Student: The target is FlaI, a flagellar rod protein from Vibrio sp. 10N.286.49.B3, or possibly one domain of it.

Its sequence is: MDELNQLRDLDHQLMTKLHQSEINSEEISVLVDTREQRLNSILSKLAQDPSLKSCPQWHEAVVRTKTLLELMESETQRAGQALVKYRHGNKSVQQYKKFL

The starting design is an 84-residue minibinder: MTPEERERHRLAMREIREIRRRLRRRNRRDQRRLRRLIRAVIEASGGRPSPEEVERYTPLLKAERALFTLLPALLSLEIVKKYN

This is the structural model for those sequences.
Amino acid sequence: MDELNQLRDLDHQLMTKLHQSEINSEEISVLVDTREQRLNSILSKLAQDPSLKSCPQWHEAVVRTKTLLELMESETQRAGQALVKYRHGNKSVQQYKKFL
Amino acid sequence: MTPEERERHRLAMREIREIRRRLRRRNRRDQRRLRRLIRAVIEASGGRPSPEEVERYTPLLKAERALFTLLPALLSLEIVKKYN
């Protein structure tokens, strides 16, 4: 299914962006929005054709998502650690914590 | 604190408040999108997902939620860097 290849390419782009020394939040936001659209379309097709659940590309997408989840959680933690280490008023750190 | 330092702090806090408001609006949109994704997972499972299907699809739901946690963290760090 071509959308699974599009999702794979999108996920590779996300992983590349998340490994950059300075991560751009706007680039991530665009990729996240696109990823949701692809997933909704793929899940709708799986509902219409359950045999697609056996597709190796679907299995690979689920496994890759677990890897992506771990990477995202790690980068969230690193951003939080960077904020704590910043010489900044306690108020700014508290505002960051409210978003987490 | 010097007057310059006080002004930088004031500007930073103003920007943080404005971005917090934007993130709350995005969070509402993201919650709607997550509800649609959950519905799509249930429909793909044929109504009520089996325990195997819940486990299979859990990474998709967690990853979508994790992305929306990551964005506020990145944005907060960008603000702090801008005003320091």

Where does it sit?

Tutor: Its two helices lie along a mostly helical site, where hydrophobic target residues such as L43, W58, M72 and L83 mix with polar ones such as S25, E36 and K53. All the structures and binding changes here are computed predictions, not experimental observations.

Student: What does the swap L75V do? The binder's L75, in helix 2, only grazes the target's S25.

Tutor: It is predicted to boost binding, so this variant becomes the current lead. Valine grazes S25 just as leucine does, and the binder's R26 loses a salt bridge to the target's D33. The contacts don't explain the gain.

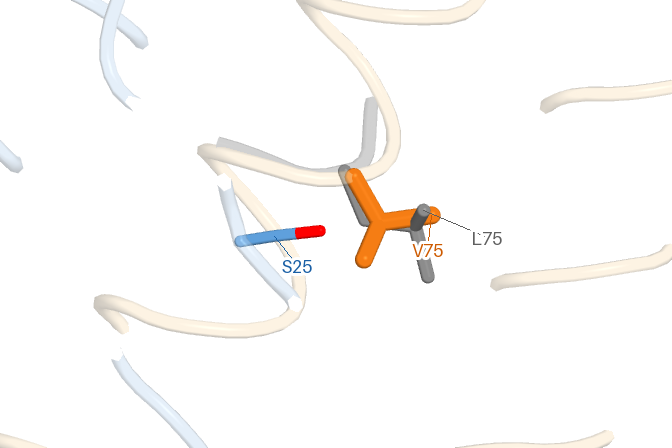
L75V beside the target's S25, with the old side chain gray, the new one orange and target residues blue. In every panel, a dashed line is a polar contact in that particular model; the text goes by what most predictions agree on, which may be fewer bonds.

Student: And H9Q, in helix 1, where the histidine has no lasting contact with the target?

Tutor: That is predicted to be neutral, and the current lead stays. Glutamine finds no partner either, so there is probably little to gain or lose in this pose.

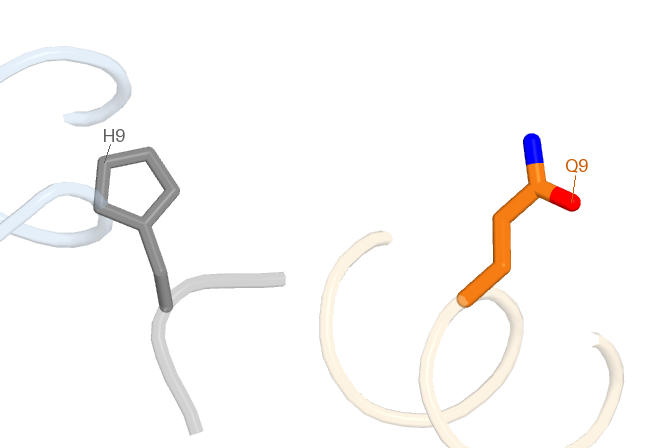
H9Q, with the old binder laid onto the new pose and no target residue near enough to draw.

Student: The binder's L60, in helix 2, nestles against the target's L39, W58 and T65. What about L60I?

Tutor: Binding is predicted to stay about the same. Isoleucine keeps only W58, while the binder's I16 picks up the target's Y96 and F99. Gains elsewhere may offset the poorer local fit.

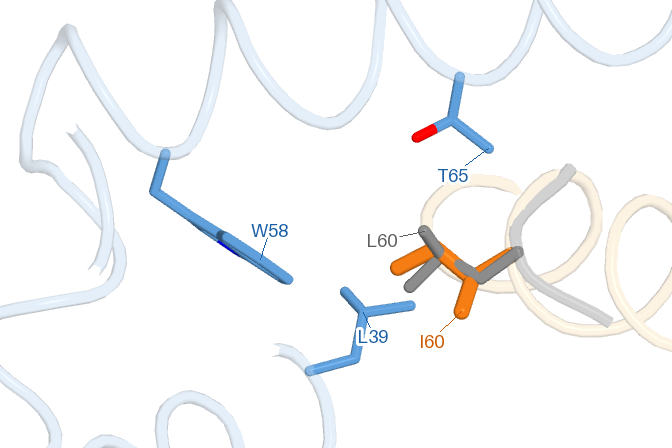
L60I with the target's L39, W58 and T65.

Student: In the same helix, E53 forms a salt bridge with the target's K53. How does E53S fare?

Tutor: It is predicted to diminish binding. Serine, short and uncharged, makes no persistent contact. As this swap comes alone, the lost charge pair is the likely cause.

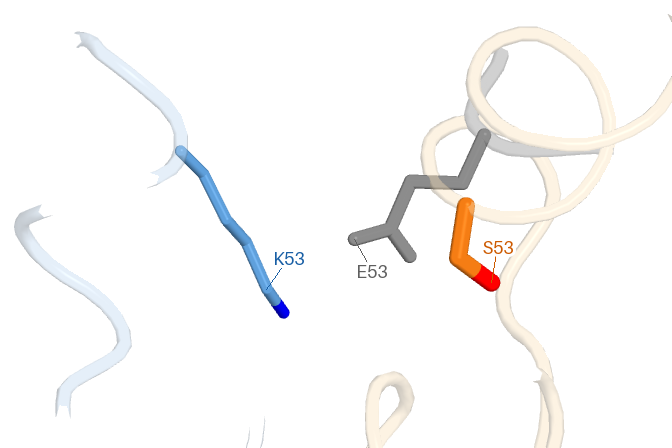
E53S with the target's K53.

Student: What about L70F? That helix 2 leucine rests against the target's M72, E75 and T76.

Tutor: The predicted effect is neutral, so leucine stays. Phenylalanine keeps those neighbors and also reaches the target's L18 and I23. There seems to be room for a ring, but touching more residues need not mean a better fit.

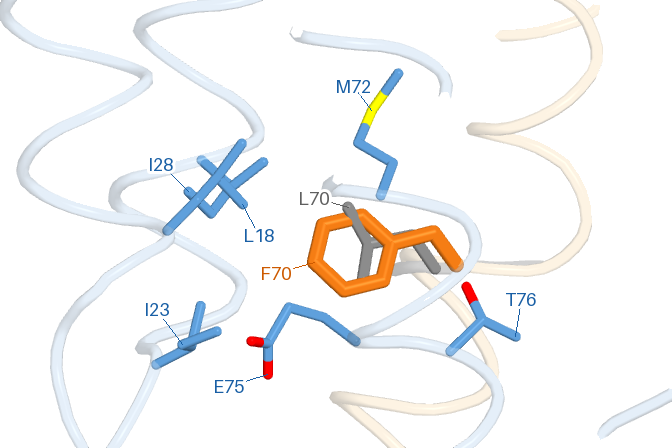
L70F among the target's L18, I23, I28, M72, E75 and T76.

Student: Suppose R56A and E78K come together in helix 2. R56 brushes the target's K53, W58 and V62, and E78 hydrogen-bonds to the target's S25, including its backbone.

Tutor: This pair is predicted to be deleterious. A56 sits against V62, while K78 loses the hydrogen bonds and only skims the target's E26. Lysine cannot accept hydrogen bonds as a carboxylate does, which is a plausible cause, though neither swap is tested alone.

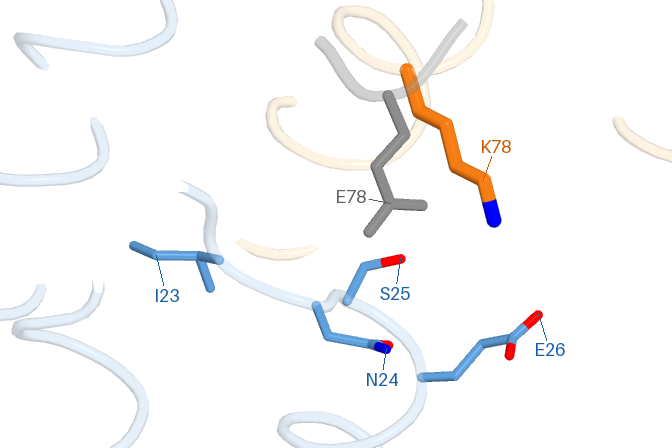
E78K near the target's I23, N24, S25 and E26.

Student: And A40M with L74K? The binder's A40, in helix 1, touches the target's L43, and its L74, in helix 2, lies against the target's I23 and S25.

Tutor: Together they are predicted to diminish binding sharply. M40 meets the target's N40, L43 and S44. K74 leaves leucine's partners for a salt bridge with the target's E75 and contact with A79, and the binder's L70 loses the target's M72. A charge pair may be poor compensation for hydrophobic packing, but methionine could share the blame.

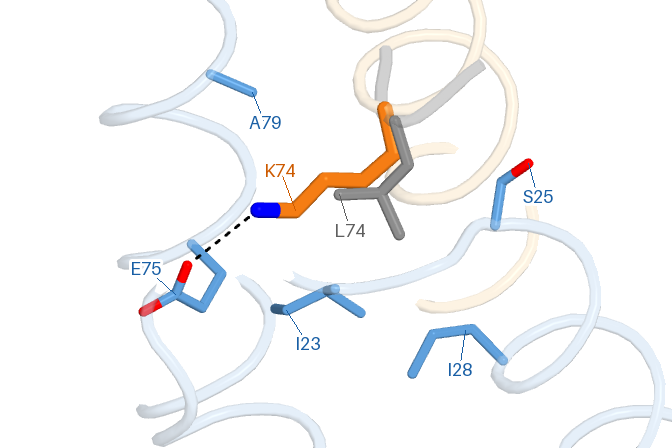
L74K with the target's I23, S25, I28, E75 and A79.

Student: What does H9W do, given that the binder's histidine has no regular partner?

Tutor: It is predicted to leave binding essentially unchanged. Tryptophan reaches the target's Y96, but that contact apparently adds too little to displace the current lead.

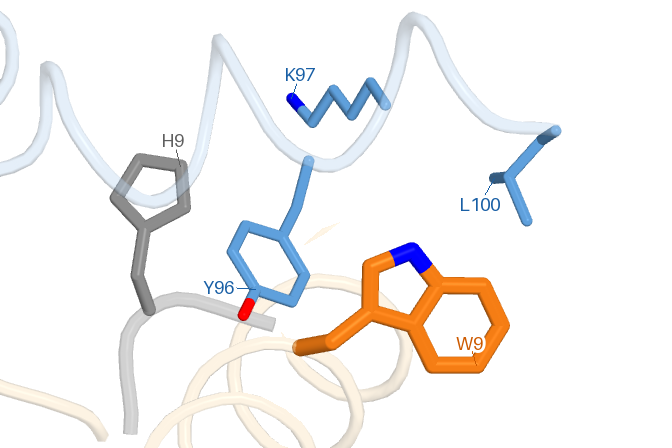
H9W near the target's Y96, K97 and L100, with the old binder laid onto the new pose.

Student: The binder's P72, in helix 2, also lacks a stable target contact. What about P72F?

Tutor: This swap is predicted to be beneficial, and joins V75 in the current lead. Phenylalanine settles against the target's Q95, Y96 and F99. The pose shifts too: the binder's R26 regains its salt bridge to the target's D33, while its R33 loses one there. Aromatic packing probably helps, and removing proline may steady the helix.

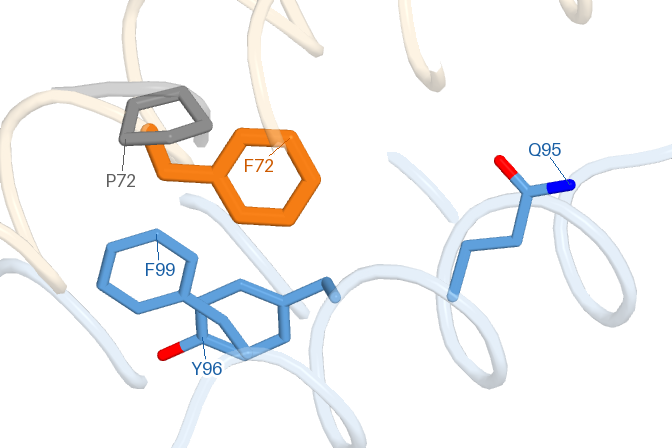
P72F with the target's Q95, Y96 and F99.

Student: In helix 1, M13 now touches the target's Q95, and R20 lies against its F99. How do M13L and R20L do together?

Tutor: They are predicted to be strongly deleterious. L13 hardly reaches Q95, while L20 contacts the target's Y96 and F99. Methionine's reach or arginine's charged end may matter, but the contacts don't explain so large a drop or say which swap causes it.

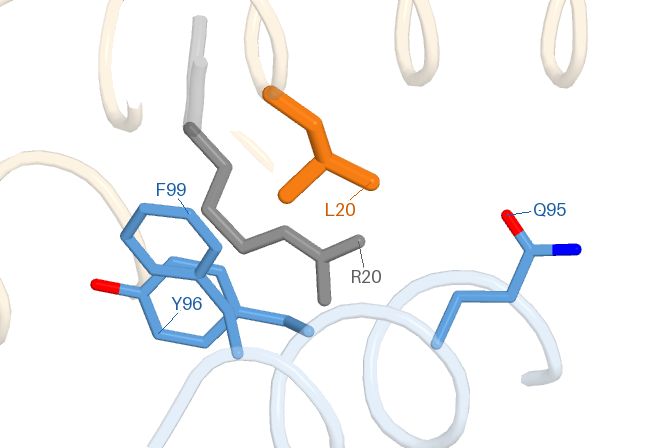
R20L near the target's Q95, Y96 and F99, with the old binder laid onto the new pose.

Student: What of A63T? This helix 2 alanine lightly touches the target's R35, T65, L69 and M72.

Tutor: No real change in binding is predicted. Threonine fits more closely against T65 and M72, but the binder's R33 loses its salt bridge to the target's E36, so the effects may cancel.

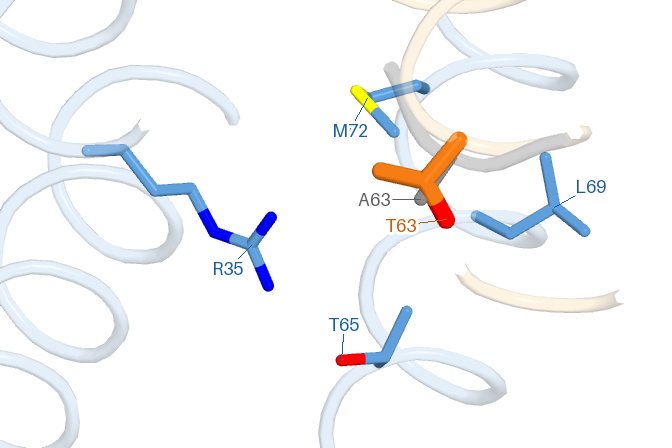
A63T with the target's R35, T65, L69 and M72.

Student: And A44E plus R56E? The binder's A44, in helix 1, contacts the target's A47, and its R56 just brushes the target's V62.

Tutor: The combination is predicted to be neutral. E44 lies against the target's A47 and P50, and E56 has no lasting contact. Neither acid forms a salt bridge, which may be why the charge changes matter so little.

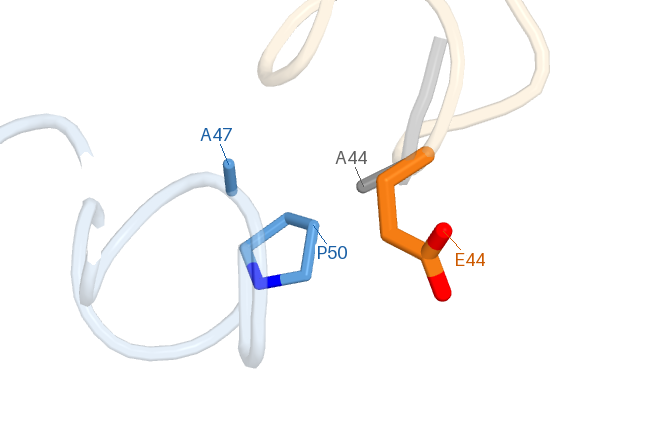
A44E with the target's A47 and P50.

Student: The binder's L23, in helix 1, skims the target's F99. Does L23M change anything?

Tutor: Binding is predicted to hold level. Methionine makes no consistent contact, suggesting that leucine's light touch contributes little.

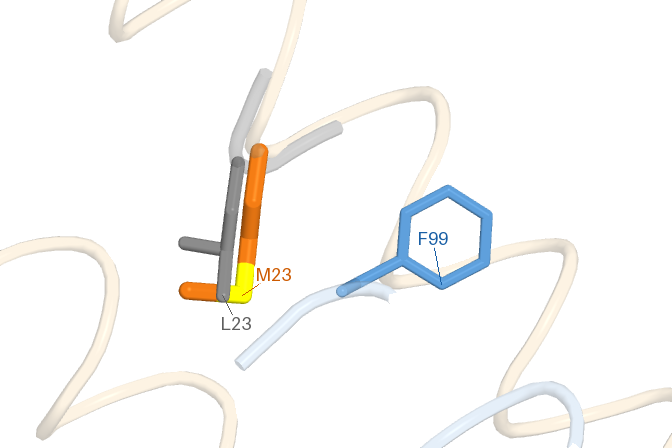
L23M with the target's F99.

Student: What about R20Y with A40W, both in helix 1? R20 rests on the target's F99, and A40 now only grazes the target's A47.

Tutor: This variant is predicted to be neutral. Tyrosine keeps F99, and tryptophan spreads over the target's S44, A47 and Q48, while the binder's R33 and L34 lose contacts. So arginine at 20 seems replaceable and bulk at 40 tolerable, at least together and in this pose.

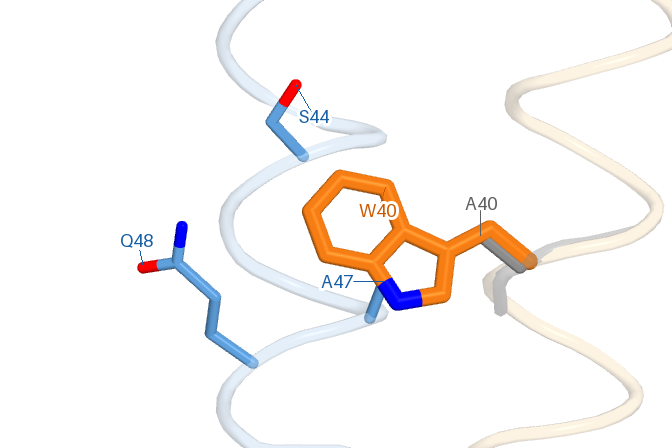
A40W with the target's S44, A47 and Q48.

Student: And E5G, early in helix 1, where the glutamate has no steady partner on the target?

Tutor: Predicted binding hardly moves. Glycine has no partner either, and its tendency to loosen helices may cost little so near the chain's end.

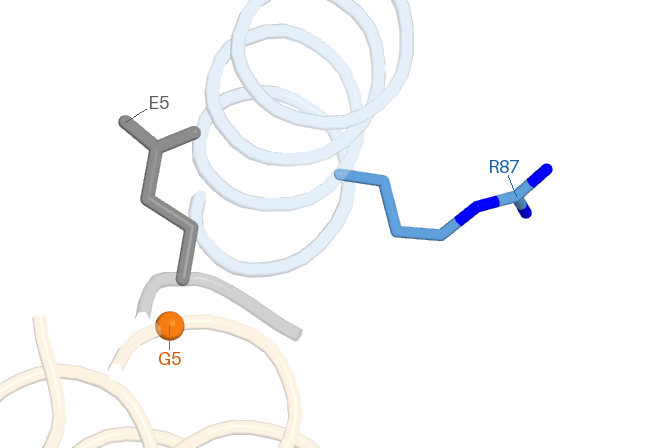
E5G with the target's R87.

Student: What if A44P replaces the binder alanine that touches the target's A47?

Tutor: That is predicted to be neutral. Proline loses the contact, and the hydrogen bond to the target's K53 passes from the binder's S45 to the backbone of its V41. Near the end of helix 1, a local adjustment may be enough to accommodate proline.

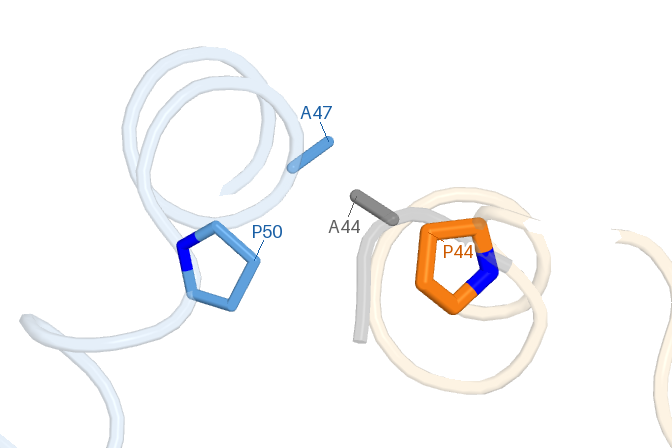
A44P with the target's A47 and P50.

Student: In helix 2, E64 now makes a salt bridge with the target's R35 and touches its L39. How does E64I fare?

Tutor: It is predicted to have little effect on binding. Isoleucine keeps neither contact, while the binder's L34 gains the target's L43 and its F68 gains the target's V32. Either that packing compensates, or this salt bridge is worth less than the one to K53.

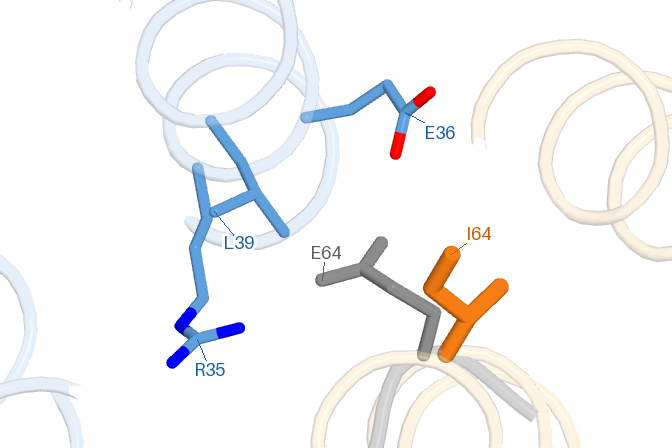
E64I with the target's R35, E36 and L39.

Student: What about H9Q together with P59I? The binder's H9 now lies against the target's H88, and its P59, in helix 2, against the target's K66.

Tutor: The pair is predicted to boost binding, and both swaps enter the current lead. Q9 contacts the target's H88 and K91, and I59 contacts its T65 and K66. Isoleucine may offer more packing surface and a more regular helix than proline. H9Q alone is predicted to be neutral on the earlier lead, but position 9 has no partner there, so neither swap can take sole credit here.

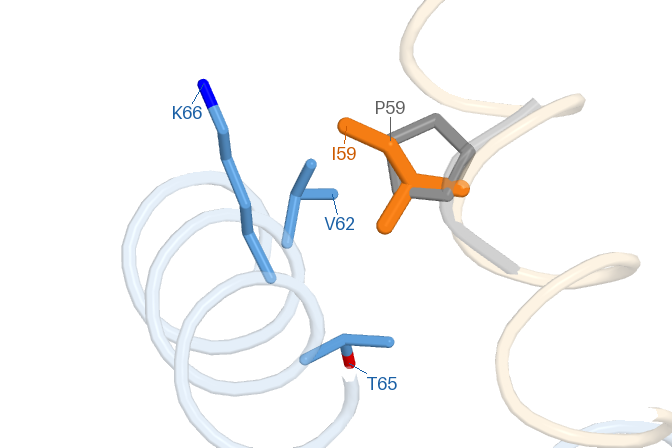
P59I with the target's V62, T65 and K66.

Student: In this lead, the binder's E5 has a salt bridge to the target's R87. What does E5Y do?

Tutor: Its effect is predicted to be neutral, so glutamate stays. Tyrosine lies against R87, and a ring alongside arginine may be a fair trade for the charge pair.

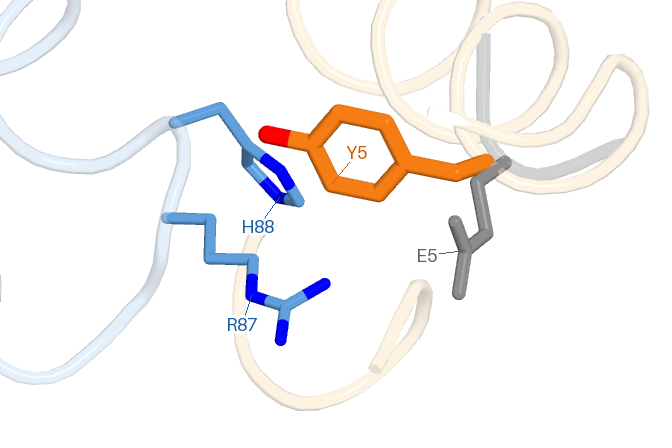
E5Y with the target's R87 and H88.

Student: Which design is best overall?

Tutor: The one carrying L75V, P72F, H9Q and P59I. It is predicted to bind far better than the starting design, and its interface is modelled with confidence.

Its sequence is: MTPEERERQRLAMREIREIRRRLRRRNRRDQRRLRRLIRAVIEASGGRPSPEEVERYTILLKAERALFTLLFALVSLEIVKKYN

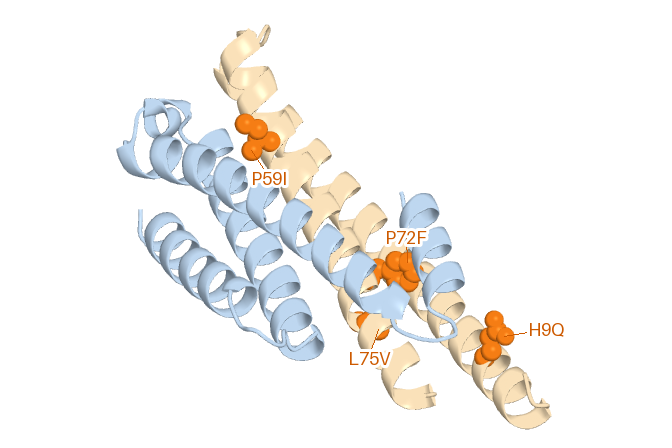
The final complex, with the target pale blue, the binder pale orange and side chains that differ from the start as orange spheres.

Student: So what does this target want from a binder?

Tutor: The predictions favor a long hydrophobic face with well-placed polar partners. On helix 2, they favor phenylalanine at binder position 72, against the target's Q95, Y96 and F99. Binder positions 60 and 70 suit hydrophobic side chains, facing the target's W58 and M72 respectively, and tolerate some change of shape. The binder's L37, V41, L67, L71 and L77 extend that face, though no variant tests them. Valine is favored at 75 for unclear reasons, and isoleucine at 59 and glutamine at 9 are favored as a pair.

Among polar contacts, the clearest case is for an acid at binder position 53, opposite the target's K53. On evidence from paired swaps only, the predictions also favor keeping the binder's E78 as a hydrogen-bond acceptor for the target's S25, and its L74 against the target's I23.

They argue against trading the binder's E53 for serine, and against the pairs R56A with E78K, A40M with L74K, and M13L with R20L. Binder positions 5, 23, 44 and 64 look forgiving, and extra bulk that merely touches more of the target often brings no predicted gain.